Scientist: The target is uroporphyrinogen-III synthase: MNQANQLVDLIRKYNGIPYVAPTIELRPCQNKKKILKILNRIFNTQIDYLIFKSVNAVFFFLSCLHSLHQKENFLKKLNKANIIAIGPKTNAELKNNGIMASLIPNKYNSEGIFETLKEKNLMGKIVVIPQPKKIRNSLAKKLRDFGAKVFTIPVYEITLPKDYFKVLTLIRDIINGKINIITFTSSSSAINLVRVARKNKLDIELRKSLNKCMIAVIGPVTQKTLENLGVKSNIIPKEYTIEAMINSLIKFLNQEREKD

The starting nanobody, with both chains numbered sequentially, is: QVQLQESGGGLVQPGGSLRLSCAASGRISDNYRMSWFRQAPGKEREFVATAFWNARVTFYADSVQGRFTVSRDNAKNTVYLQMNSLKPEDTAVYYCAIRNGSVDDGGKRYWGQGTQVTVSS

Predicted structure:
Amino acid sequence: MNQANQLVDLIRKYNGIPYVAPTIELRPCQNKKKILKILNRIFNTQIDYLIFKSVNAVFFFLSCLHSLHQKENFLKKLNKANIIAIGPKTNAELKNNGIMASLIPNKYNSEGIFETLKEKNLMGKIVVIPQPKKIRNSLAKKLRDFGAKVFTIPVYEITLPKDYFKVLTLIRDIINGKINIITFTSSSSAINLVRVARKNKLDIELRKSLNKCMIAVIGPVTQKTLENLGVKSNIIPKEYTIEAMINSLIKFLNQEREKD
Amino acid sequence: QVQLQESGGGLVQPGGSLRLSCAASGRISDNYRMSWFRQAPGKEREFVATAFWNARVTFYADSVQGRFTVSRDNAKNTVYLQMNSLKPEDTAVYYCAIRNGSVDDGGKRYWGQGTQVTVSS
């Protein structure tokens, strides 16, 4: 998963924004025994809904099944299941793996998935959601409240990069004014950056320096997270994708060059 | 609501230098952007340079890159245009502009009255 590289490539294509780096790392889930227990419970049922909330969820779920030698067995269980992709990019990843999504919601978020499913009879239905470890899942709670039996599968982790000193170097570069434009593609990246700074007693100085930067965020949740951290964001796209965020940033930078 | 005052124009020989100033007064938001435009006789107004607020993000027209430098004094709400290696082609009325408002929609742009720069050969 090279979303960070995709972001850097897009920024360079649109003329020289000097530095963007992720503050998080995605890892396959380490607890294979726990996942096998969940899969064994699922194998004794008929899956009614399989919900993918991201490209990463698809990639890590299928990689996890492969490493556990369960991919063929699980794919057989999907023959009558309704497969939901949160949006077109997630559906494209499924198609690349020979899987047809039966539903894509009108809104490409968890609320859109819930709105689509609340019109169904969920009582007693088996719902499977591959997701990151340690992520609060309000969709799962809402579906359970409507009578579904929901299995969440922790197929990857979001953690600090292996090289803690690279994150600390990024913090120092921000503080020293070497970084002029920063993008945040997730709330977790903002939270992790501040947590590393706090552990090193740099959080006040980082906050001051971030407010001197031009800040683009991928969406409203990330914007709110930055507000709670005392950081004002400047650019937010109408669609919550990396490309839309970068296009909004470039449009903002270019609008000052235009005559009225 | 926002008023701009340009100064620093004048007559200069080719290869010379001038420094323009633009002071903004009135209600100024934290995220204002200040720009320089110019209009030569018989031509449309064209972009010269922009300075963004709380960062050192600046942009220049290709025709002035390397010769002109924009800077700002946030305490005085003033932007400067240092013009070096001036050419007769730089002869124009130079306008200061400020965009003072929402980042999402660009906000309304306000223009100064302009200051004449003449580079005589």

Colleague: All structures and effects on binding here are computed by a model, and none is measured.

Scientist: What does V57I+V103N do to the nanobody?

Colleague: It ranks better and becomes the working design. In CDR2, V57 only grazes target N180, I181 and L253, whereas the longer I57 settles against N180, I181 and M214, plausibly filling a largely hydrophobic patch. In CDR3, V103 rests on target N234 and F252, while N103 just brushes N234. Binder F59 also gains target Y14, and binder N54 loses K212. The contacts point to I57, but neither mutation is isolated.

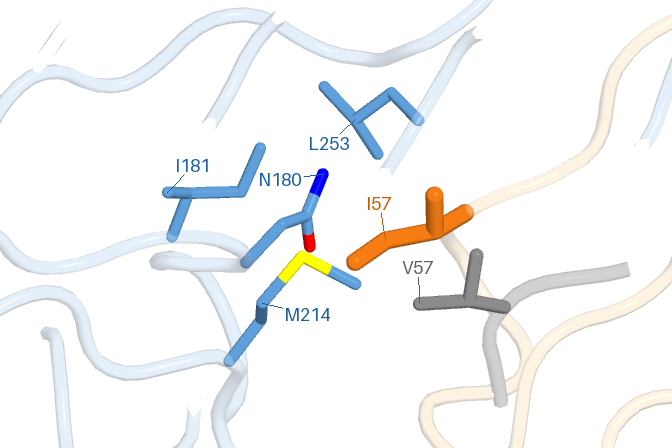
V57I beside target N180, I181, M214 and L253, with the old side chain gray, the new one orange and the target blue. Here and below, any dashes link polar atoms that lie close in one sampled model; the discussion ignores those that don't recur across predictions.

Scientist: What about adding N31Y+S35T+T50P?

Colleague: Predicted binding is stronger, so all three join the working design. In CDR1, N31 has no steady contact, but the long, aromatic Y31 hydrogen-bonds to target N211, including its backbone, and lies against K232. T35 hydrogen-bonds to target E256, which S35 hardly reaches. In CDR2, P50 sits against E256 as T50 does. Elsewhere, binder R33 gains a hydrogen bond to Q255 and binder R56 meets G177, while binder R99 stops packing on E256. The new hydrogen bonds may explain the gain, though the credit can't be divided.

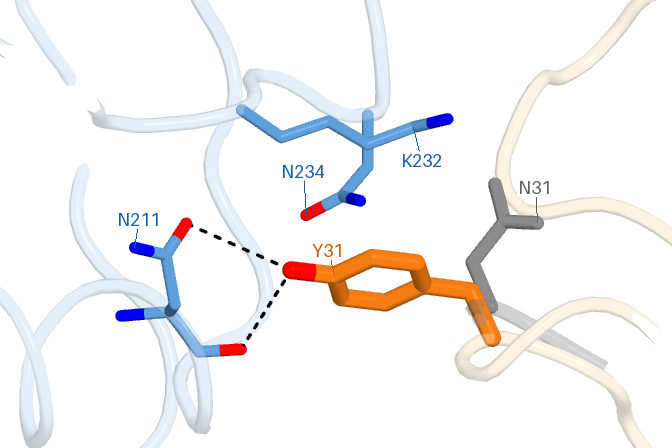
N31Y near target N211, K232 and N234, with the old binder laid onto the new pose.

Scientist: And R33K+S102Y?

Colleague: That candidate ranks far worse. The model can't place it reliably, so we can only reason from the old contacts. R33 in CDR1 lies against target F252, salt-bridges to E256 and hydrogen-bonds to Q255. Lysine keeps the charge but lacks arginine's flat, branched tip. Tyrosine may also crowd CDR3, where S102 skims target K232, N234 and F252.

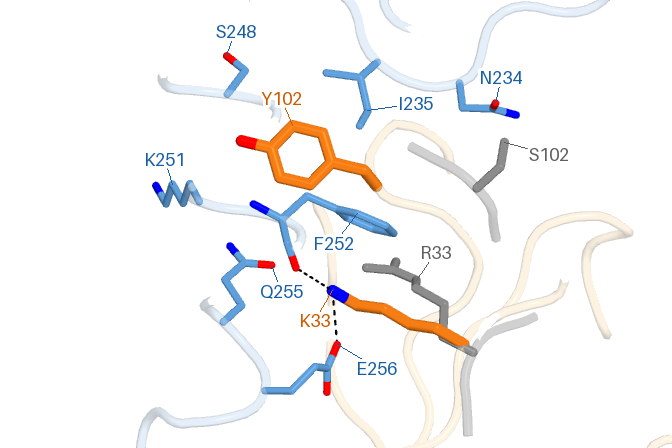
R33K+S102Y with target N234, F252, Q255, E256 and their neighbors.

Scientist: How does Y31S+N103P fare?

Colleague: By the model, it is much less likely to bind, and its pose is uncertain. Serine is probably too short to reach target N211 and K232 as Y31 does. N103 has little contact to lose, but proline could distort CDR3.

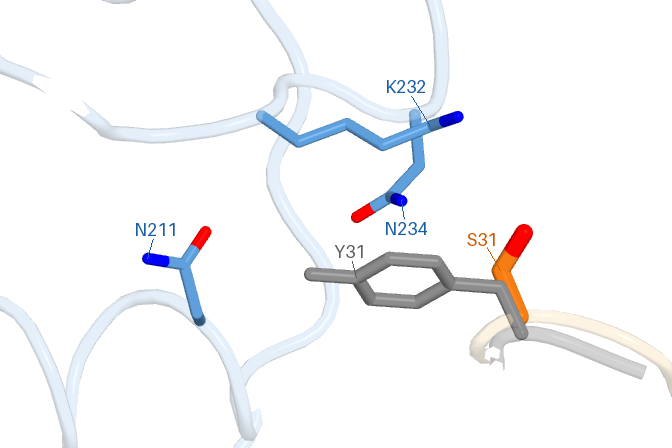
Y31S near target N211, K232 and N234, laid onto the earlier design's pose.

Scientist: Suppose we make Y31D+F52S+R56E.

Colleague: Predicted binding is far weaker, with no dependable pose. Besides losing Y31, the binder loses the CDR2 ring of F52, which nestles among target M214, F252, L253 and E256. Serine would leave that mostly hydrophobic surface poorly covered. R56E reverses the charge of a residue that touches target N180 and hydrogen-bonds to the G177 backbone. Any of these could be responsible.

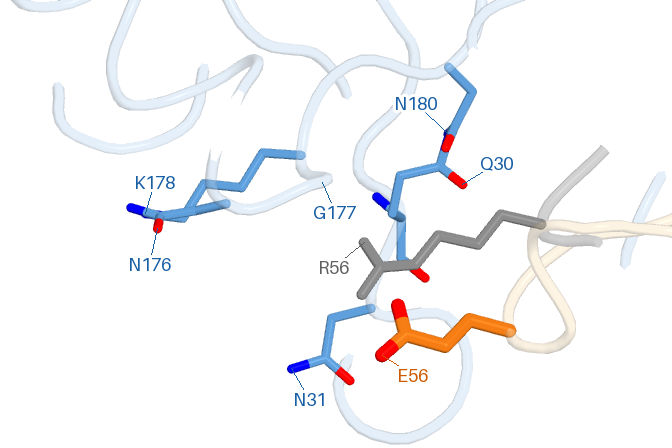
R56E near target G177, K178, N180 and their neighbors, laid onto the earlier design's pose.

Scientist: What happens with P50T+N54D+F59Y?

Colleague: It ranks much worse, and no clear binding mode emerges. In the working design, N54 touches target N180 and hydrogen-bonds to the K212 backbone, and aspartate's side chain couldn't donate such a bond. F59 leans on target L253 and R257, where an added hydroxyl may fit poorly. P50T restores a residue that also packs against E256, so contacts say little about its role.

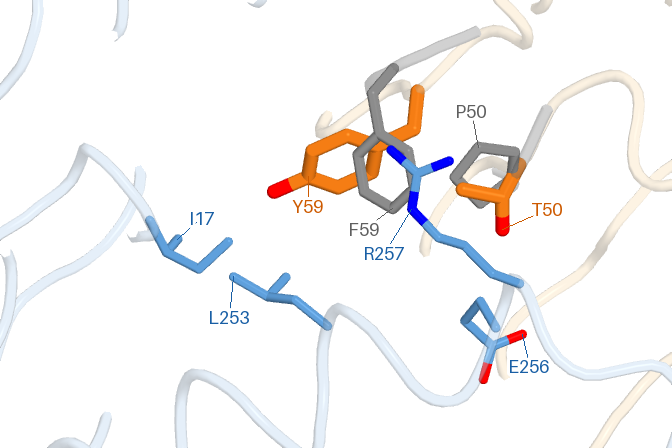
F59Y and P50T with target I17, L253, E256 and R257, laid onto the earlier design's pose.

Scientist: Where does R56N+S102H land?

Colleague: It ranks far below the working design, without a trustworthy pose. Asparagine lacks the reach that takes R56 to target G177 and N180. Histidine, like tyrosine earlier, puts a ring at binder position 102, which may have little room.

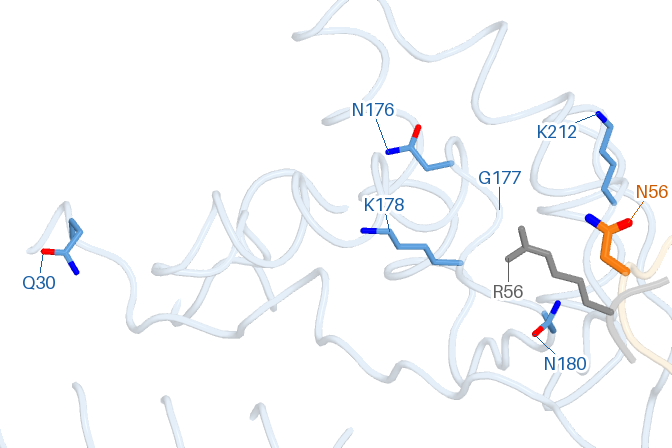
R56N with target G177, N180, K212 and their neighbors.

Scientist: What about R99T+N103K, both in CDR3?

Colleague: The model finds binding much less likely and the placement unclear. Threonine can't replace the salt bridge from R99 to target E256. N103 only brushes target N234 and F252, but a lysine there might be repelled by nearby target K232.

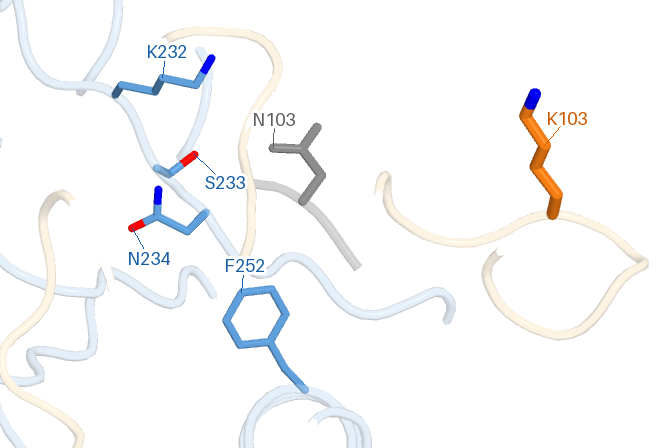
N103K near target K232, S233, N234 and F252, laid onto the earlier design's pose.

Scientist: And R33K+R56F?

Colleague: Predicted binding is much weaker, and the pose is unresolved. Phenylalanine's ring can't make R56's hydrogen bond to target G177. R33K has now fallen with different partners, suggesting that arginine suits target F252 and E256 better than lysine, although those partners are suspect too.

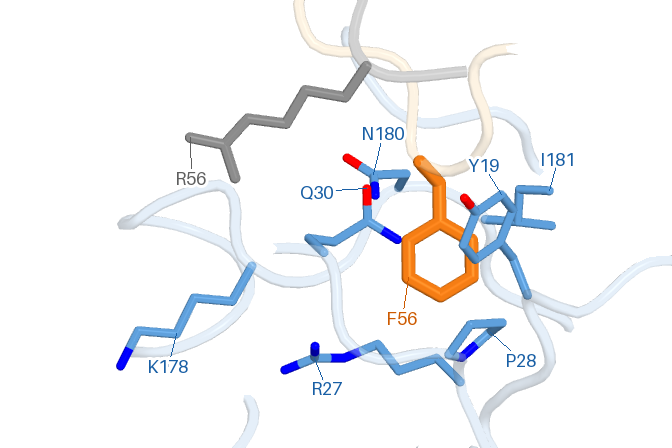
R56F near target K178, N180, I181 and their neighbors, laid onto the earlier design's pose.

Scientist: How does Y31N+T35S+T58A compare?

Colleague: It ranks far worse, with no convincing pose. Y31N and T35S restore starting residues, presumably giving up the hydrogen bonds to target N211 and E256. T58 in CDR2 has no lasting target contact, so any effect of alanine may be indirect. The starting design does dock with N31 and S35, so lost contacts alone don't explain a drop this large.

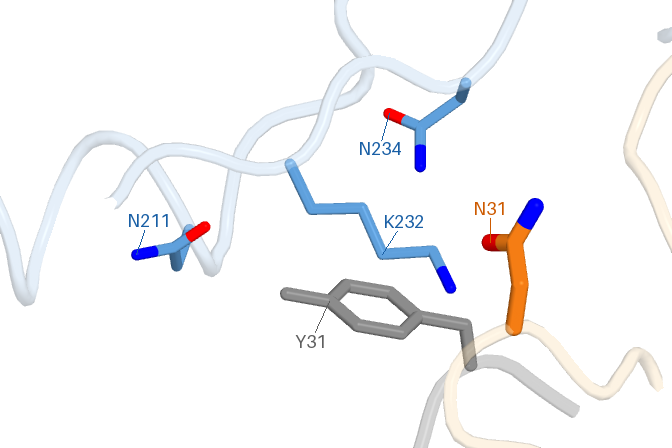
Y31N near target N211, K232 and N234, laid onto the earlier design's pose.

Scientist: What does Y31F+F52M+I57L give?

Colleague: A candidate much less likely to bind, by the model, which can't settle on a pose. F31 lacks the hydroxyl that may link Y31 to target N211. M52 replaces the flat ring against target F252 and L253 with a flexible chain. L57 moves the branch point of the side chain resting on target I181 and M214. These are conservative mutations, so exact shape may matter as well as hydrophobicity.

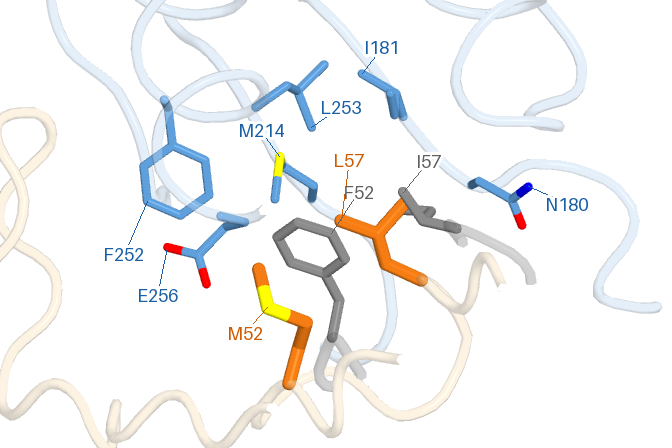
F52M and I57L with target N180, I181, M214, F252, L253 and E256.

Scientist: And A55P+S102G?

Colleague: It ranks better, and both mutations enter the working design. Neither A55 nor P55 holds a target contact, and G102 merely skims target N234 and F252, much as S102 does. Binder F37 gains packing on target R257, but binder R33 loses its bond to Q255 and binder R56 lets go of G177. The contacts don't explain the gain. Proline may stiffen CDR2, or glycine may let CDR3 bend more easily. Those lost hydrogen bonds also appear dispensable, so they are doubtful explanations for the earlier drops.

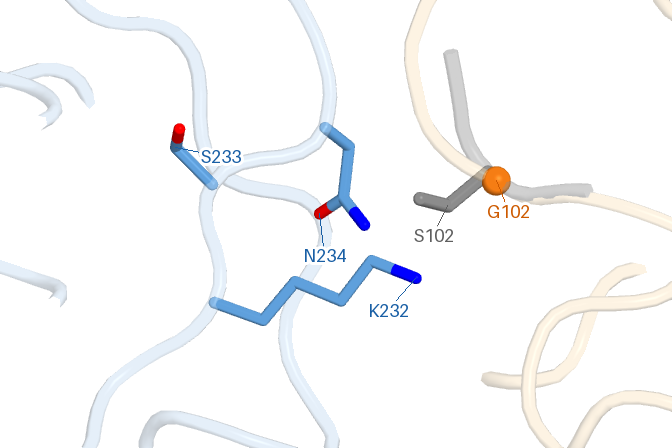
S102G beside target K232, S233 and N234.

Scientist: From there, what does I57A+N103V do?

Colleague: Predicted binding is far weaker, and the model can't position the binder with confidence. Alanine would pull back from target N180, I181 and M214, which I57 covers. N103 only grazes target K232, S233 and N234, and valine is the starting residue there. That makes the lost bulk at 57 the more obvious suspect, though it isn't isolated.

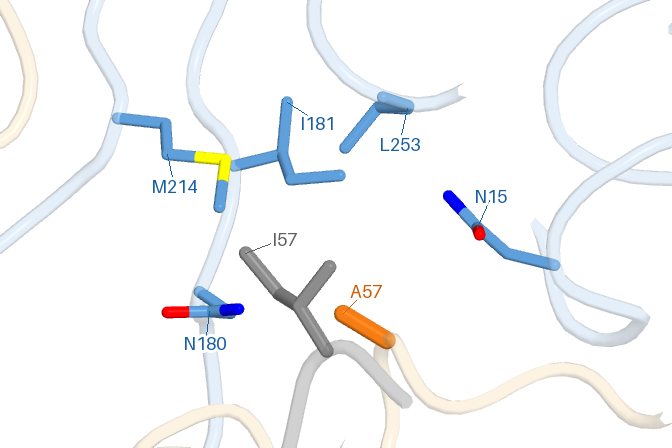
I57A with target N15, N180, I181, M214 and L253.

Scientist: And R99I+N103V?

Colleague: It ranks much worse and has no reliable pose. By now R99 salt-bridges to target E256, lies against Q255 and hydrogen-bonds to the backbones of Q255 and D260. Isoleucine, with no charge or side-chain donor, can't supply those polar links. Still, N103V appears in this candidate and the previous one, so it could contribute to both drops.

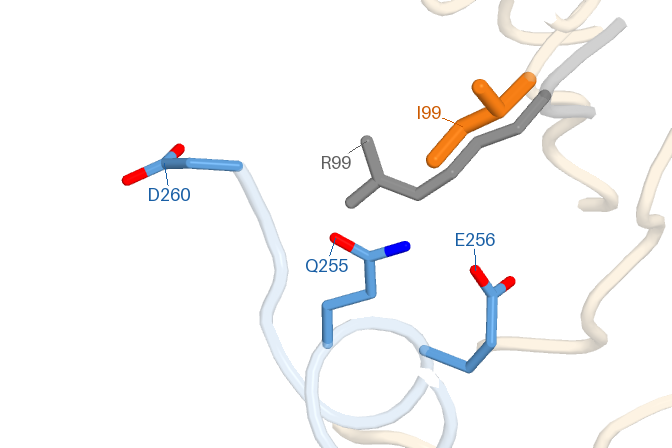
R99I near target Q255, E256 and D260, laid onto the earlier design's pose.

Scientist: How about Y31D+F52H?

Colleague: By the model, it is far less likely to bind, and the pose is again in doubt. Aspartate might attract target K232, but it lacks Y31's ring and reach toward N211. Histidine keeps a ring at 52, though a smaller, polar one that probably suits target M214, F252 and L253 less well.

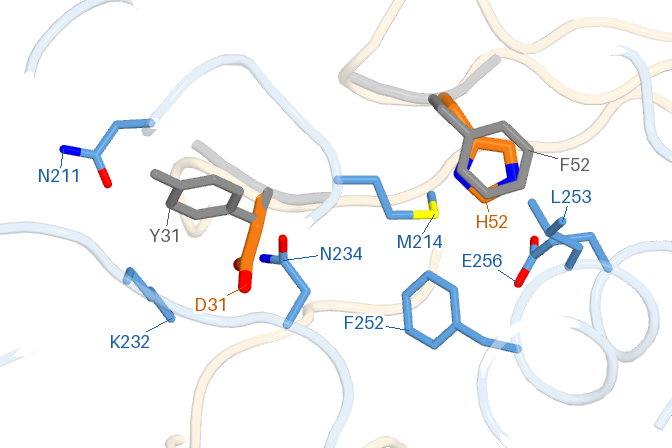
F52H and Y31D with target N211, M214, K232, F252, L253 and their neighbors, laid onto the earlier design's pose.

Scientist: Which design comes out best overall?

Colleague: The one carrying N31Y+S35T+T50P+A55P+V57I+S102G+V103N. It ranks far better than the start, with moderate confidence in its predicted interface. Its sequence is: QVQLQESGGGLVQPGGSLRLSCAASGRISDYYRMTWFRQAPGKEREFVAPAFWNPRITFYADSVQGRFTVSRDNAKNTVYLQMNSLKPEDTAVYYCAIRNGGNDDGGKRYWGQGTQVTVSS

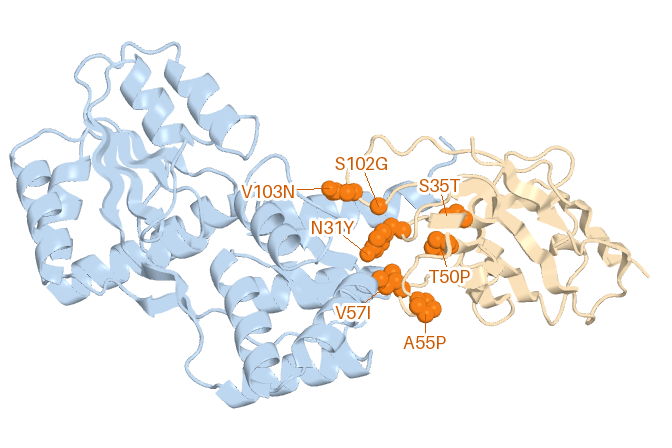
The whole final complex, with the target pale blue, the binder pale orange and side chains that differ from the start as orange spheres.

Scientist: So what does this target want from a binder?

Colleague: The predictions favor large hydrophobic side chains over the target's I181 and M214 strand residues and the helix bearing F252 and L253. Binder F52, W53, I57 and F59 provide them. Around target E256, they favor positive charges and hydrogen-bond donors, namely binder R33, R99, R109 and T35. At the edges, binder Y31 reaches target N211 and K232, and binder N54 bonds to the K212 backbone. The framework helps cover the target's tail, with F37, F47 and W111 packing along E256 to K259 and E44 pairing with K259.

They also favor keeping binder P50, P55, R56, N103 and a small residue at 102. What to avoid is less certain, because every mutation comes with others. The predictions lean against replacing the binder's interface arginines, even with lysine, substituting Y31 or F52, shrinking or reshaping I57, and putting a ring at 102.